# Side-chain changes in a minibinder against BMA10247_0715

The starting design was a helical minibinder of 93 residues, set against a largely helical, hydrophobic patch of the UPF0145 protein BMA10247_0715 from Burkholderia mallei. All structures and outcomes here were computed for the modelled interface rather than measured.

Starting design: SNEFQIRLLKKLLKFILKMKKENDYSVEKLKDFMEENKDVSKVILEEIGMDLDEFIEEMRREAQEPYFPENFKKLMEVIAELIPKSIEEIENQ

Target: MADPQLITTAFDIPGYRIERSLGVARGIVVRSRSIVGTFGASIQTLFGGNISLYTSLCERARQDAYERMIDEARRMGGNAIVGMRYDATEIASGVTEVLCYGTAVQAVRAG

Predicted complex (target, then binder):
Amino acid sequence: MADPQLITTAFDIPGYRIERSLGVARGIVVRSRSIVGTFGASIQTLFGGNISLYTSLCERARQDAYERMIDEARRMGGNAIVGMRYDATEIASGVTEVLCYGTAVQAVRAG
Amino acid sequence: SNEFQIRLLKKLLKFILKMKKENDYSVEKLKDFMEENKDVSKVILEEIGMDLDEFIEEMRREAQEPYFPENFKKLMEVIAELIPKSIEEIENQ
């Protein structure tokens, strides 16, 4: 499958026609509040300037969910994803689900 | 001071790189580091609001969870990635 993965929060892709809708692709990562996380937050006080450990860790969790969504879309035969969303929900005290999802499609350049 | 901050960051980086070289990311290694480096530990423990014994016991408790080894290793790796950048920023202030 040629990159780019055409992945958008929109429901269409300019210059492309959606030929098939394959269903919802999802990537899910579960995180829990933890003493490791508290330790990480305390380490932030050792960094200078605008470097944020917490932002870096959050970005990695979102990236993991994103990659899992892409893998599922590829297994479904998709080359693009429309209607992409992130969601984060506390599913229990101190436990968070990070969800990335969208509609896997087969899209072709409209010509 | 900037020099003090850089010294603490270098101590932390050296520790993480040693864990990486030995492939041994353990709570006991962290405990030993914190006992040997009270200047770093004071900053960490004051922010957490625990003494060292309380902190290590909570870490040991969490270490029983399946997610802990990967989460601890990932945290250490991200810290190690950020330290050189932080030192450069401090020195360029």

Binder helix 1 met target Leu46 and Phe47, helix 3 lay along the target helix from Thr38 to Leu46, and helix 4 covered target Ser34 and Ile35. Binder helix 5 ran across target Val36, Phe47, Leu53 and Leu57 and formed a salt bridge with target Arg60. Each variant was compared with its parent, the best design up to that point.

1. Ile48Ser left predicted binding about the same, and the parent was kept. In binder helix 3, isoleucine had rested on target Thr38 and Ser42, which the smaller serine only grazed. A new hydrogen bond from the backbone of binder Ile44 to target Ser42 may have offset the lost packing.

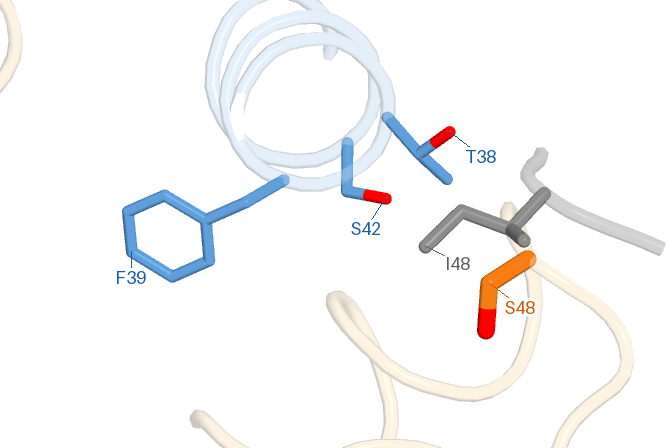
Ile48Ser beside target Thr38, Phe39 and Ser42, with the old side chain gray, the new one orange and target residues blue. These views use one predicted model apiece and draw its polar contacts as dashes; a bond that most other predictions lack is treated as absent in the text.

2. Glu62Leu was predicted to weaken binding and was dropped. The glutamate, in binder helix 4, had hydrogen-bonded to target Ser34 and the backbone of target Ile35. A leucine side chain can make neither bond, a plausible reason for the loss, although its own placement was uncertain.

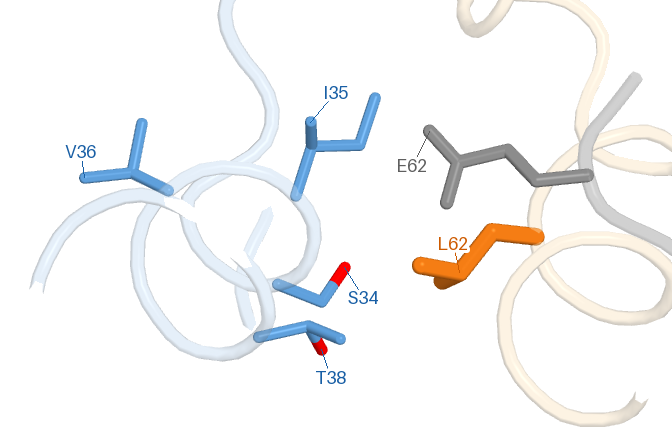
Glu62Leu with target Ser34, Ile35, Val36 and Thr38.

3. Val78Leu, Ile79Met, Leu82Ile and Ser86Met together made little difference to predicted binding and were not kept. Along binder helix 5, Leu78 added target Ser56 and Met79 added target Phe39, while Ile82 held only target Ile51. Met86 reached target Ile43 but gave up serine's hydrogen bond to the backbone of target Gly48. Gains and losses may have cancelled.

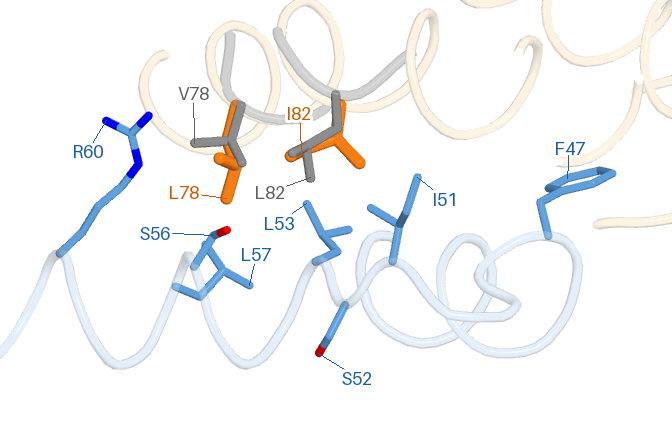
Val78Leu and Leu82Ile among target Phe47, Ile51, Leu53, Ser56, Leu57 and Arg60.

4. Val78Gly was predicted to bind about as tightly as the parent, which stayed. The valine had touched target Leu53, Leu57 and Arg60. Glycine removes that side chain and generally destabilizes helices, but the variant could not be placed reliably, so the tolerance went unexplained.

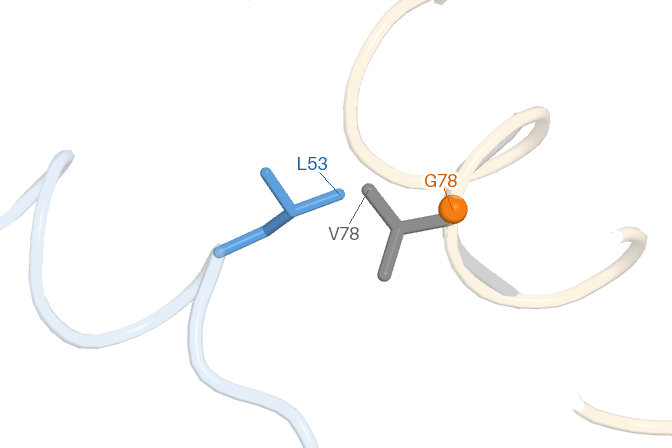
Val78Gly near target Leu53, with the old binder laid onto the new pose.

5. Ile79Met alone had no clear effect on predicted binding and was set aside. The isoleucine had sat against target Ile43 and Leu53. Methionine preserves the hydrophobic character suited to those neighbours, though its contacts could not be established here.

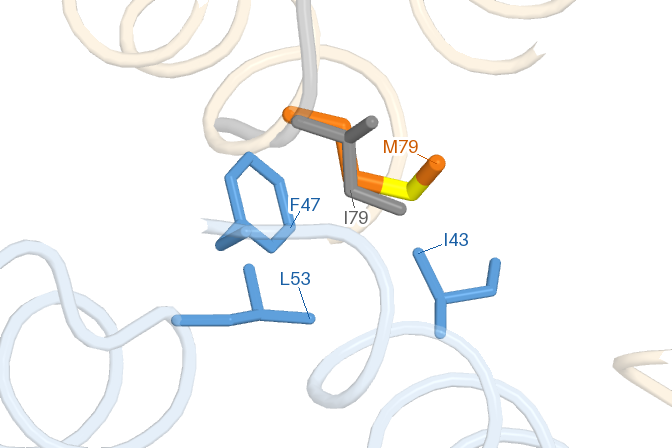
Ile79Met with target Ile43, Phe47 and Leu53.

6. Ser41Ala, Glu57Ser, Arg61Lys and Glu65Lys gave a comparable predicted binder, leaving the parent in place. These positions, in binder helices 3 and 4 and the following loop, had no consistent target contact before or after. Elsewhere, binder Lys74 gained a salt bridge with target Asp64 but also approached the like-charged target Arg68.

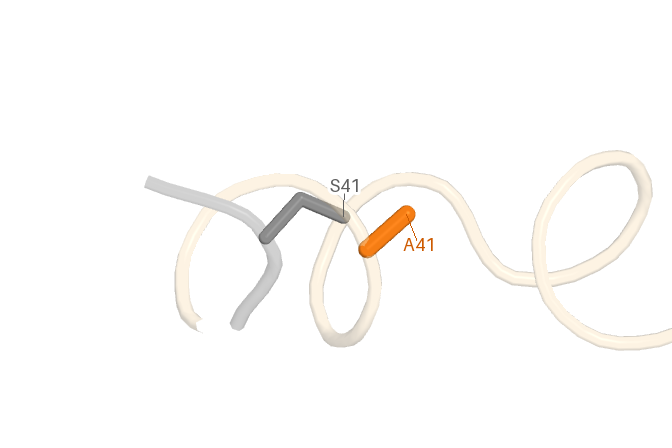
Ser41Ala, with no target residue near enough to draw.

7. Gln5Arg was predicted to strengthen binding, and this variant became the parent. In binder helix 1, arginine hydrogen-bonded to the backbone of target Leu46 and Phe47, as glutamine had. Its positive charge may suit the exposed carbonyls at the end of that target helix. Further off, binder Tyr67 gained contact with target Val95, and binder Glu89 a hydrogen bond to target Asn50.

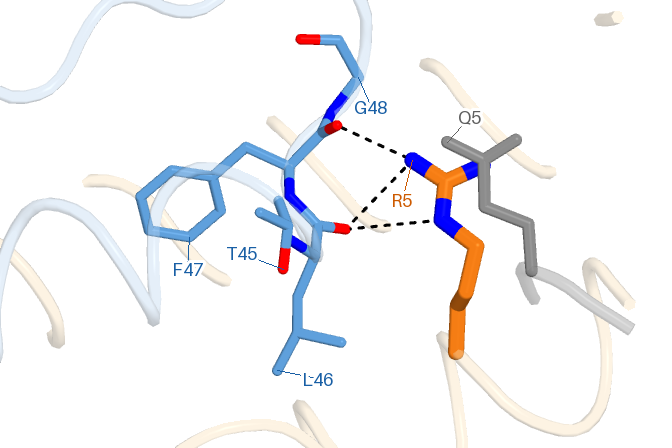
Gln5Arg beside target Thr45, Leu46, Phe47 and Gly48.

8. Leu12Phe, Asn71Met, Glu77Trp and Glu89Asp made a poorer predicted binder and were discarded. In the parent, Leu12 touched target Ile43, Asn71 hydrogen-bonded to the backbone of target Val30, Glu77 paired with target Arg60, and Glu89 hydrogen-bonded to the target loop at Gly49 and Asn50. Disturbing those polar links may have mattered, but the new arrangement was uncertain and no single change could be blamed.

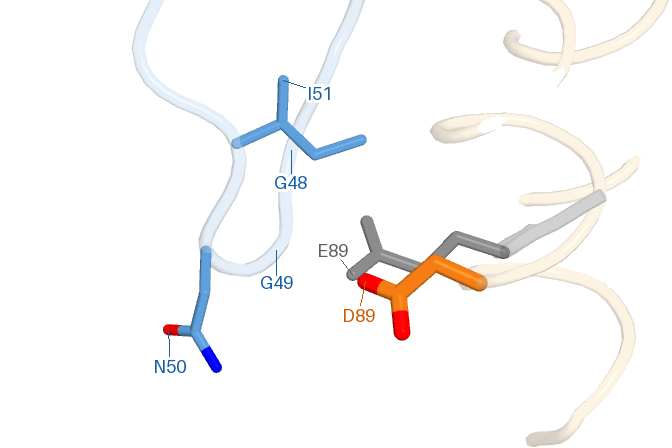
Glu89Asp with target Gly48, Gly49, Asn50 and Ile51.

9. With Met59Ile, predicted binding held level and the parent was retained. The shorter, branched side chain in binder helix 4 stayed on target Ile35 but no longer reached target Val36. Binder Glu62 picked up packing and a hydrogen bond with that valine, perhaps compensating.

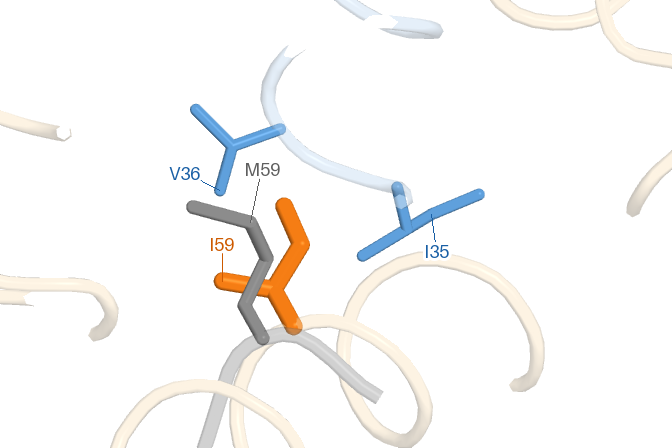
Met59Ile next to target Ile35 and Val36.

10. Ile44Leu was predicted neither to boost nor to diminish binding appreciably, so the parent stood. In binder helix 3, leucine kept target Ser42 and Ile43 but lost target Phe39. Binder Ile48 met that ring instead, suggesting that neighbouring hydrophobic residues can share the job of covering it.

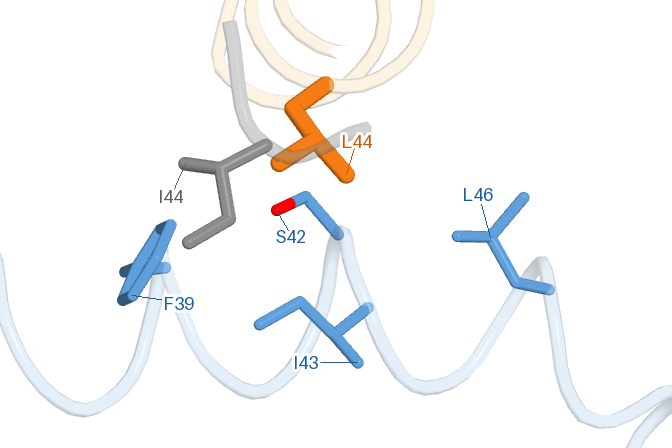
Ile44Leu with target Phe39, Ser42, Ile43 and Leu46.

11. The variant with Ile44Leu, Glu47Ile, Lys74Met and Ser86Ala was predicted to bind more tightly, and all four changes were carried forward. In binder helix 5, Met74 settled against target Leu57 and Arg60, which lysine had only brushed. Ile47 offered target Ser42 and Thr45 an uncharged surface, while Ala86 kept target Phe47 but lost the hydrogen bond to target Gly48. Since Ile44Leu alone had been neutral, the gain probably needed one or more of the others, possibly through replacing charges with nonpolar packing.

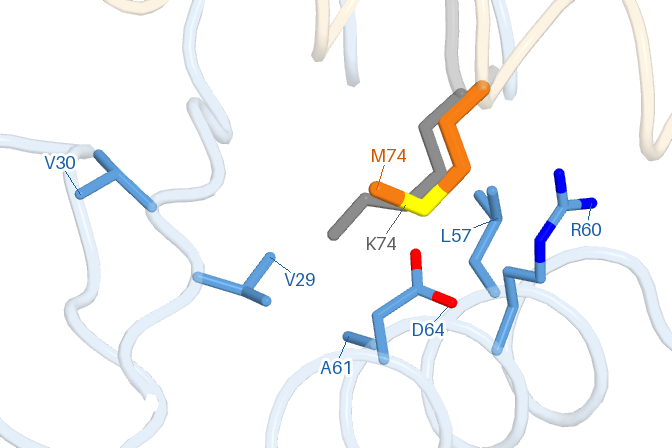
Lys74Met among target Val29, Leu57, Arg60, Ala61 and Asp64.

12. Glu70Gln left predicted binding essentially unchanged and was not adopted. The glutamate in binder helix 5 had formed a salt bridge with target Arg68 while lying near the negative target Asp64. Glutamine hydrogen-bonded to that aspartate instead, so an attraction and a repulsion apparently disappeared together.

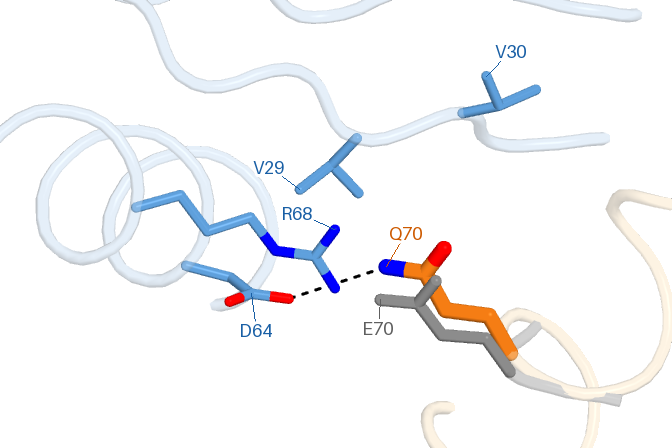
Glu70Gln with target Val29, Val30, Asp64 and Arg68.

13. Glu62Tyr, Tyr67Ile, Leu82Tyr and Glu89Gly were predicted to diminish binding and were rejected. Tyr62 lacked glutamate's hydrogen bonds to target Ser32 and Ser34, Ile67 lost target Ser32 and Val95, and Gly89 made no lasting contact. Tyr82 did add a hydrogen bond to target Ser56. The outcome agreed with that of Glu62Leu, though this variant could not isolate position 62.

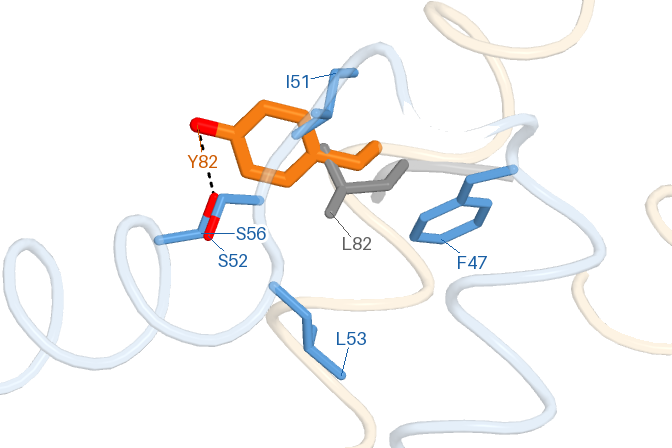
Leu82Tyr beside target Phe47, Ile51, Leu53 and Ser56.

14. Arg7Lys, Leu44Ile, Ile47Ala and Leu75Gln produced a similar predicted binder, and the parent remained. Position 7 stayed off the interface, Ile44 traded target Ser42 for Phe39, and Ala47 lost target Thr45. In binder helix 5, Gln75 gave up target Phe39, Gly40 and Leu53 but hydrogen-bonded to the backbone of target Val36, which may have made up for some packing.

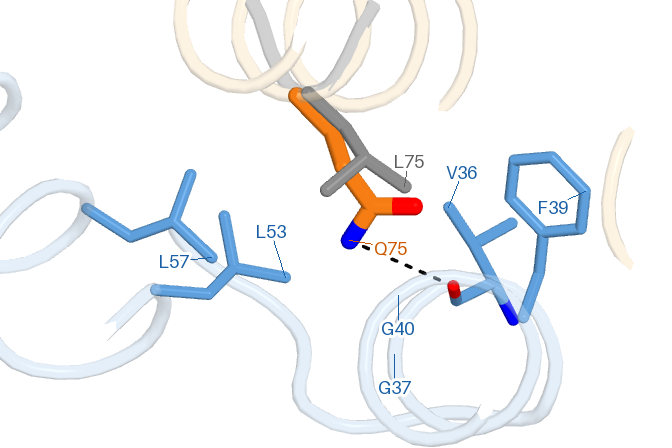
Leu75Gln with target Val36, Phe39, Gly40, Leu53 and Leu57.

15. With Arg5Leu, Ile48Gln, Phe55Ile and Ile79Trp, the design was predicted to bind far more weakly, and none was kept. Leu5 lost the hydrogen bond to the backbone of target Leu46, Gln48 exchanged its packing for a hydrogen bond to target Ser42, and Ile55 kept the same partners. Trp79 left target Leu53 for Val36, Phe39 and Gly40. Binder Leu8 and Leu9 lost their hold on target Leu46, and Leu9 on target Phe47, suggesting that the added bulk, the missing arginine or both had displaced helix 1.

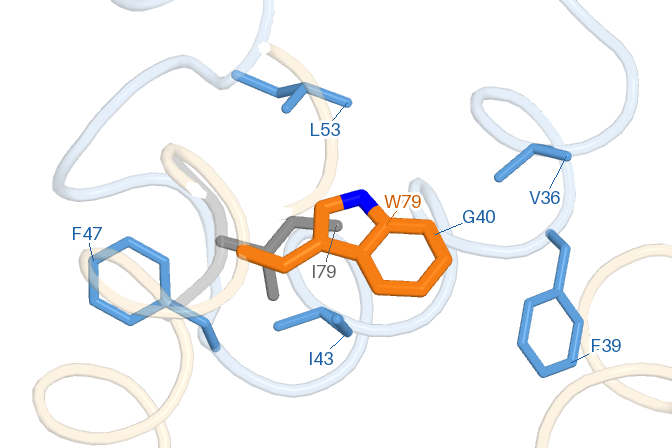
Ile79Trp among target Val36, Phe39, Gly40, Ile43, Phe47 and Leu53.

16. Leu30Val scarcely moved predicted binding and was not taken forward. From binder helix 2, the shorter valine still reached target Phe39, so either aliphatic side chain seemed adequate there.

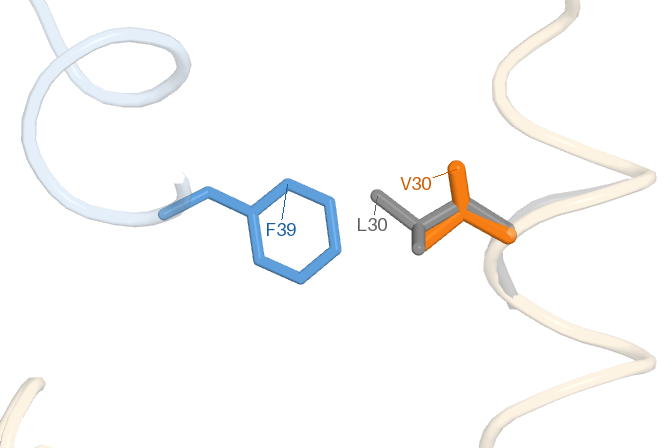
Leu30Val next to target Phe39.

17. Val78Thr was predicted to weaken binding, so valine stayed. Threonine retained target Leu53, Ser56 and Leu57 and hydrogen-bonded to target Arg60, while binder Leu75 lost target Phe39 and Leu57. Because glycine and, in combination, leucine had been tolerated in an earlier parent, the cost may have come from a hydroxyl beside the target's leucines rather than from size.

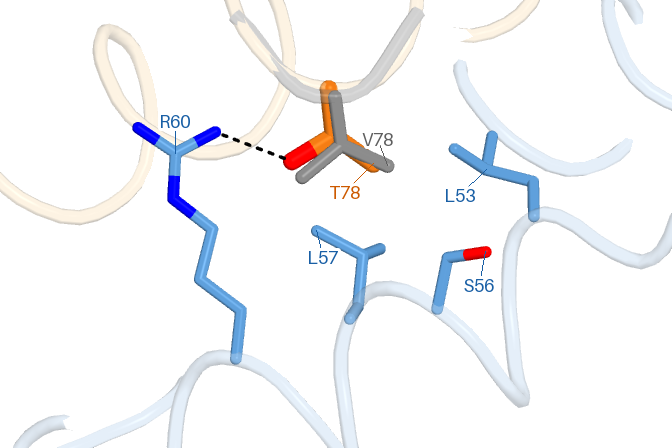
Val78Thr with target Leu53, Ser56, Leu57 and Arg60.

18. Leu75Glu gave a better predicted binder and was kept. Glutamate stayed against target Val36 and Leu57, released target Phe39, Gly40 and Leu53, and hydrogen-bonded to target Ser34, while binder Leu44 picked up target Phe39. The site seemed to suit a carbon stem with a polar tip. Glutamine had brought no net gain, but it was uncharged, bonded to a different partner and came with other changes.

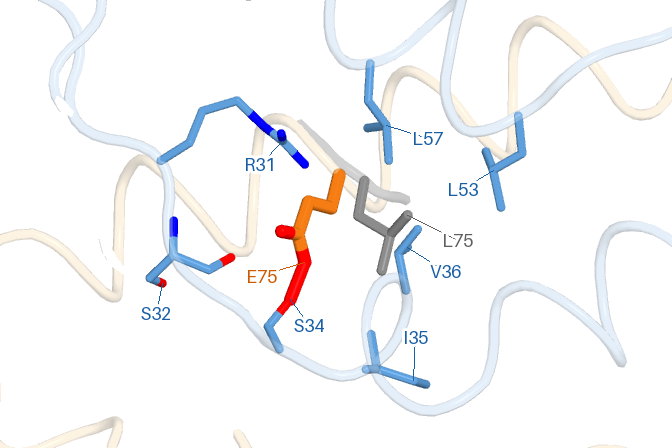
Leu75Glu among target Arg31, Ser32, Ser34, Val36, Leu53 and Leu57.

The best design overall carried Gln5Arg, Ile44Leu, Glu47Ile, Lys74Met, Leu75Glu and Ser86Ala. It was predicted to bind far more tightly than the starting design, with moderate confidence in the modelled interface.

Final design: SNEFRIRLLKKLLKFILKMKKENDYSVEKLKDFMEENKDVSKVLLEIIGMDLDEFIEEMRREAQEPYFPENFKMEMEVIAELIPKAIEEIENQ

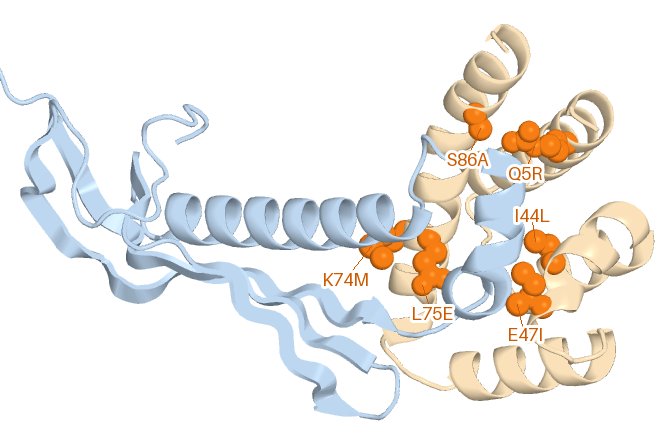
The whole final complex, with the target pale blue, the binder pale orange and side chains that differ from the start as orange spheres.

Against this target, the predictions favored broad hydrophobic cover with well-placed polar groups. Binder Leu44, Ile48 and Phe55 covered target Phe39, binder Met59 met target Ile35, and binder Leu8, Leu9, Leu82 and Ile83 gathered around target Leu46 and Phe47. Modest hydrophobic swaps at binder positions 30, 44, 59 and 79 were neutral. Nonpolar residues at 47, 74 and 86 were favored as a set, alongside Leu44.

The favored polar residues were arginine at binder position 5, facing the backbone of target Leu46, and glutamates at 62 and 75, near target Ser34. Binder Glu77 and Glu81 paired with target Arg60, though neither was tested alone. The predictions disfavored leucine at 62 and threonine at 78. They also went against combinations that removed polar links or pulled helix 1 out of contact, including those with tryptophan at 77 or 79, although individual contributions remained unresolved.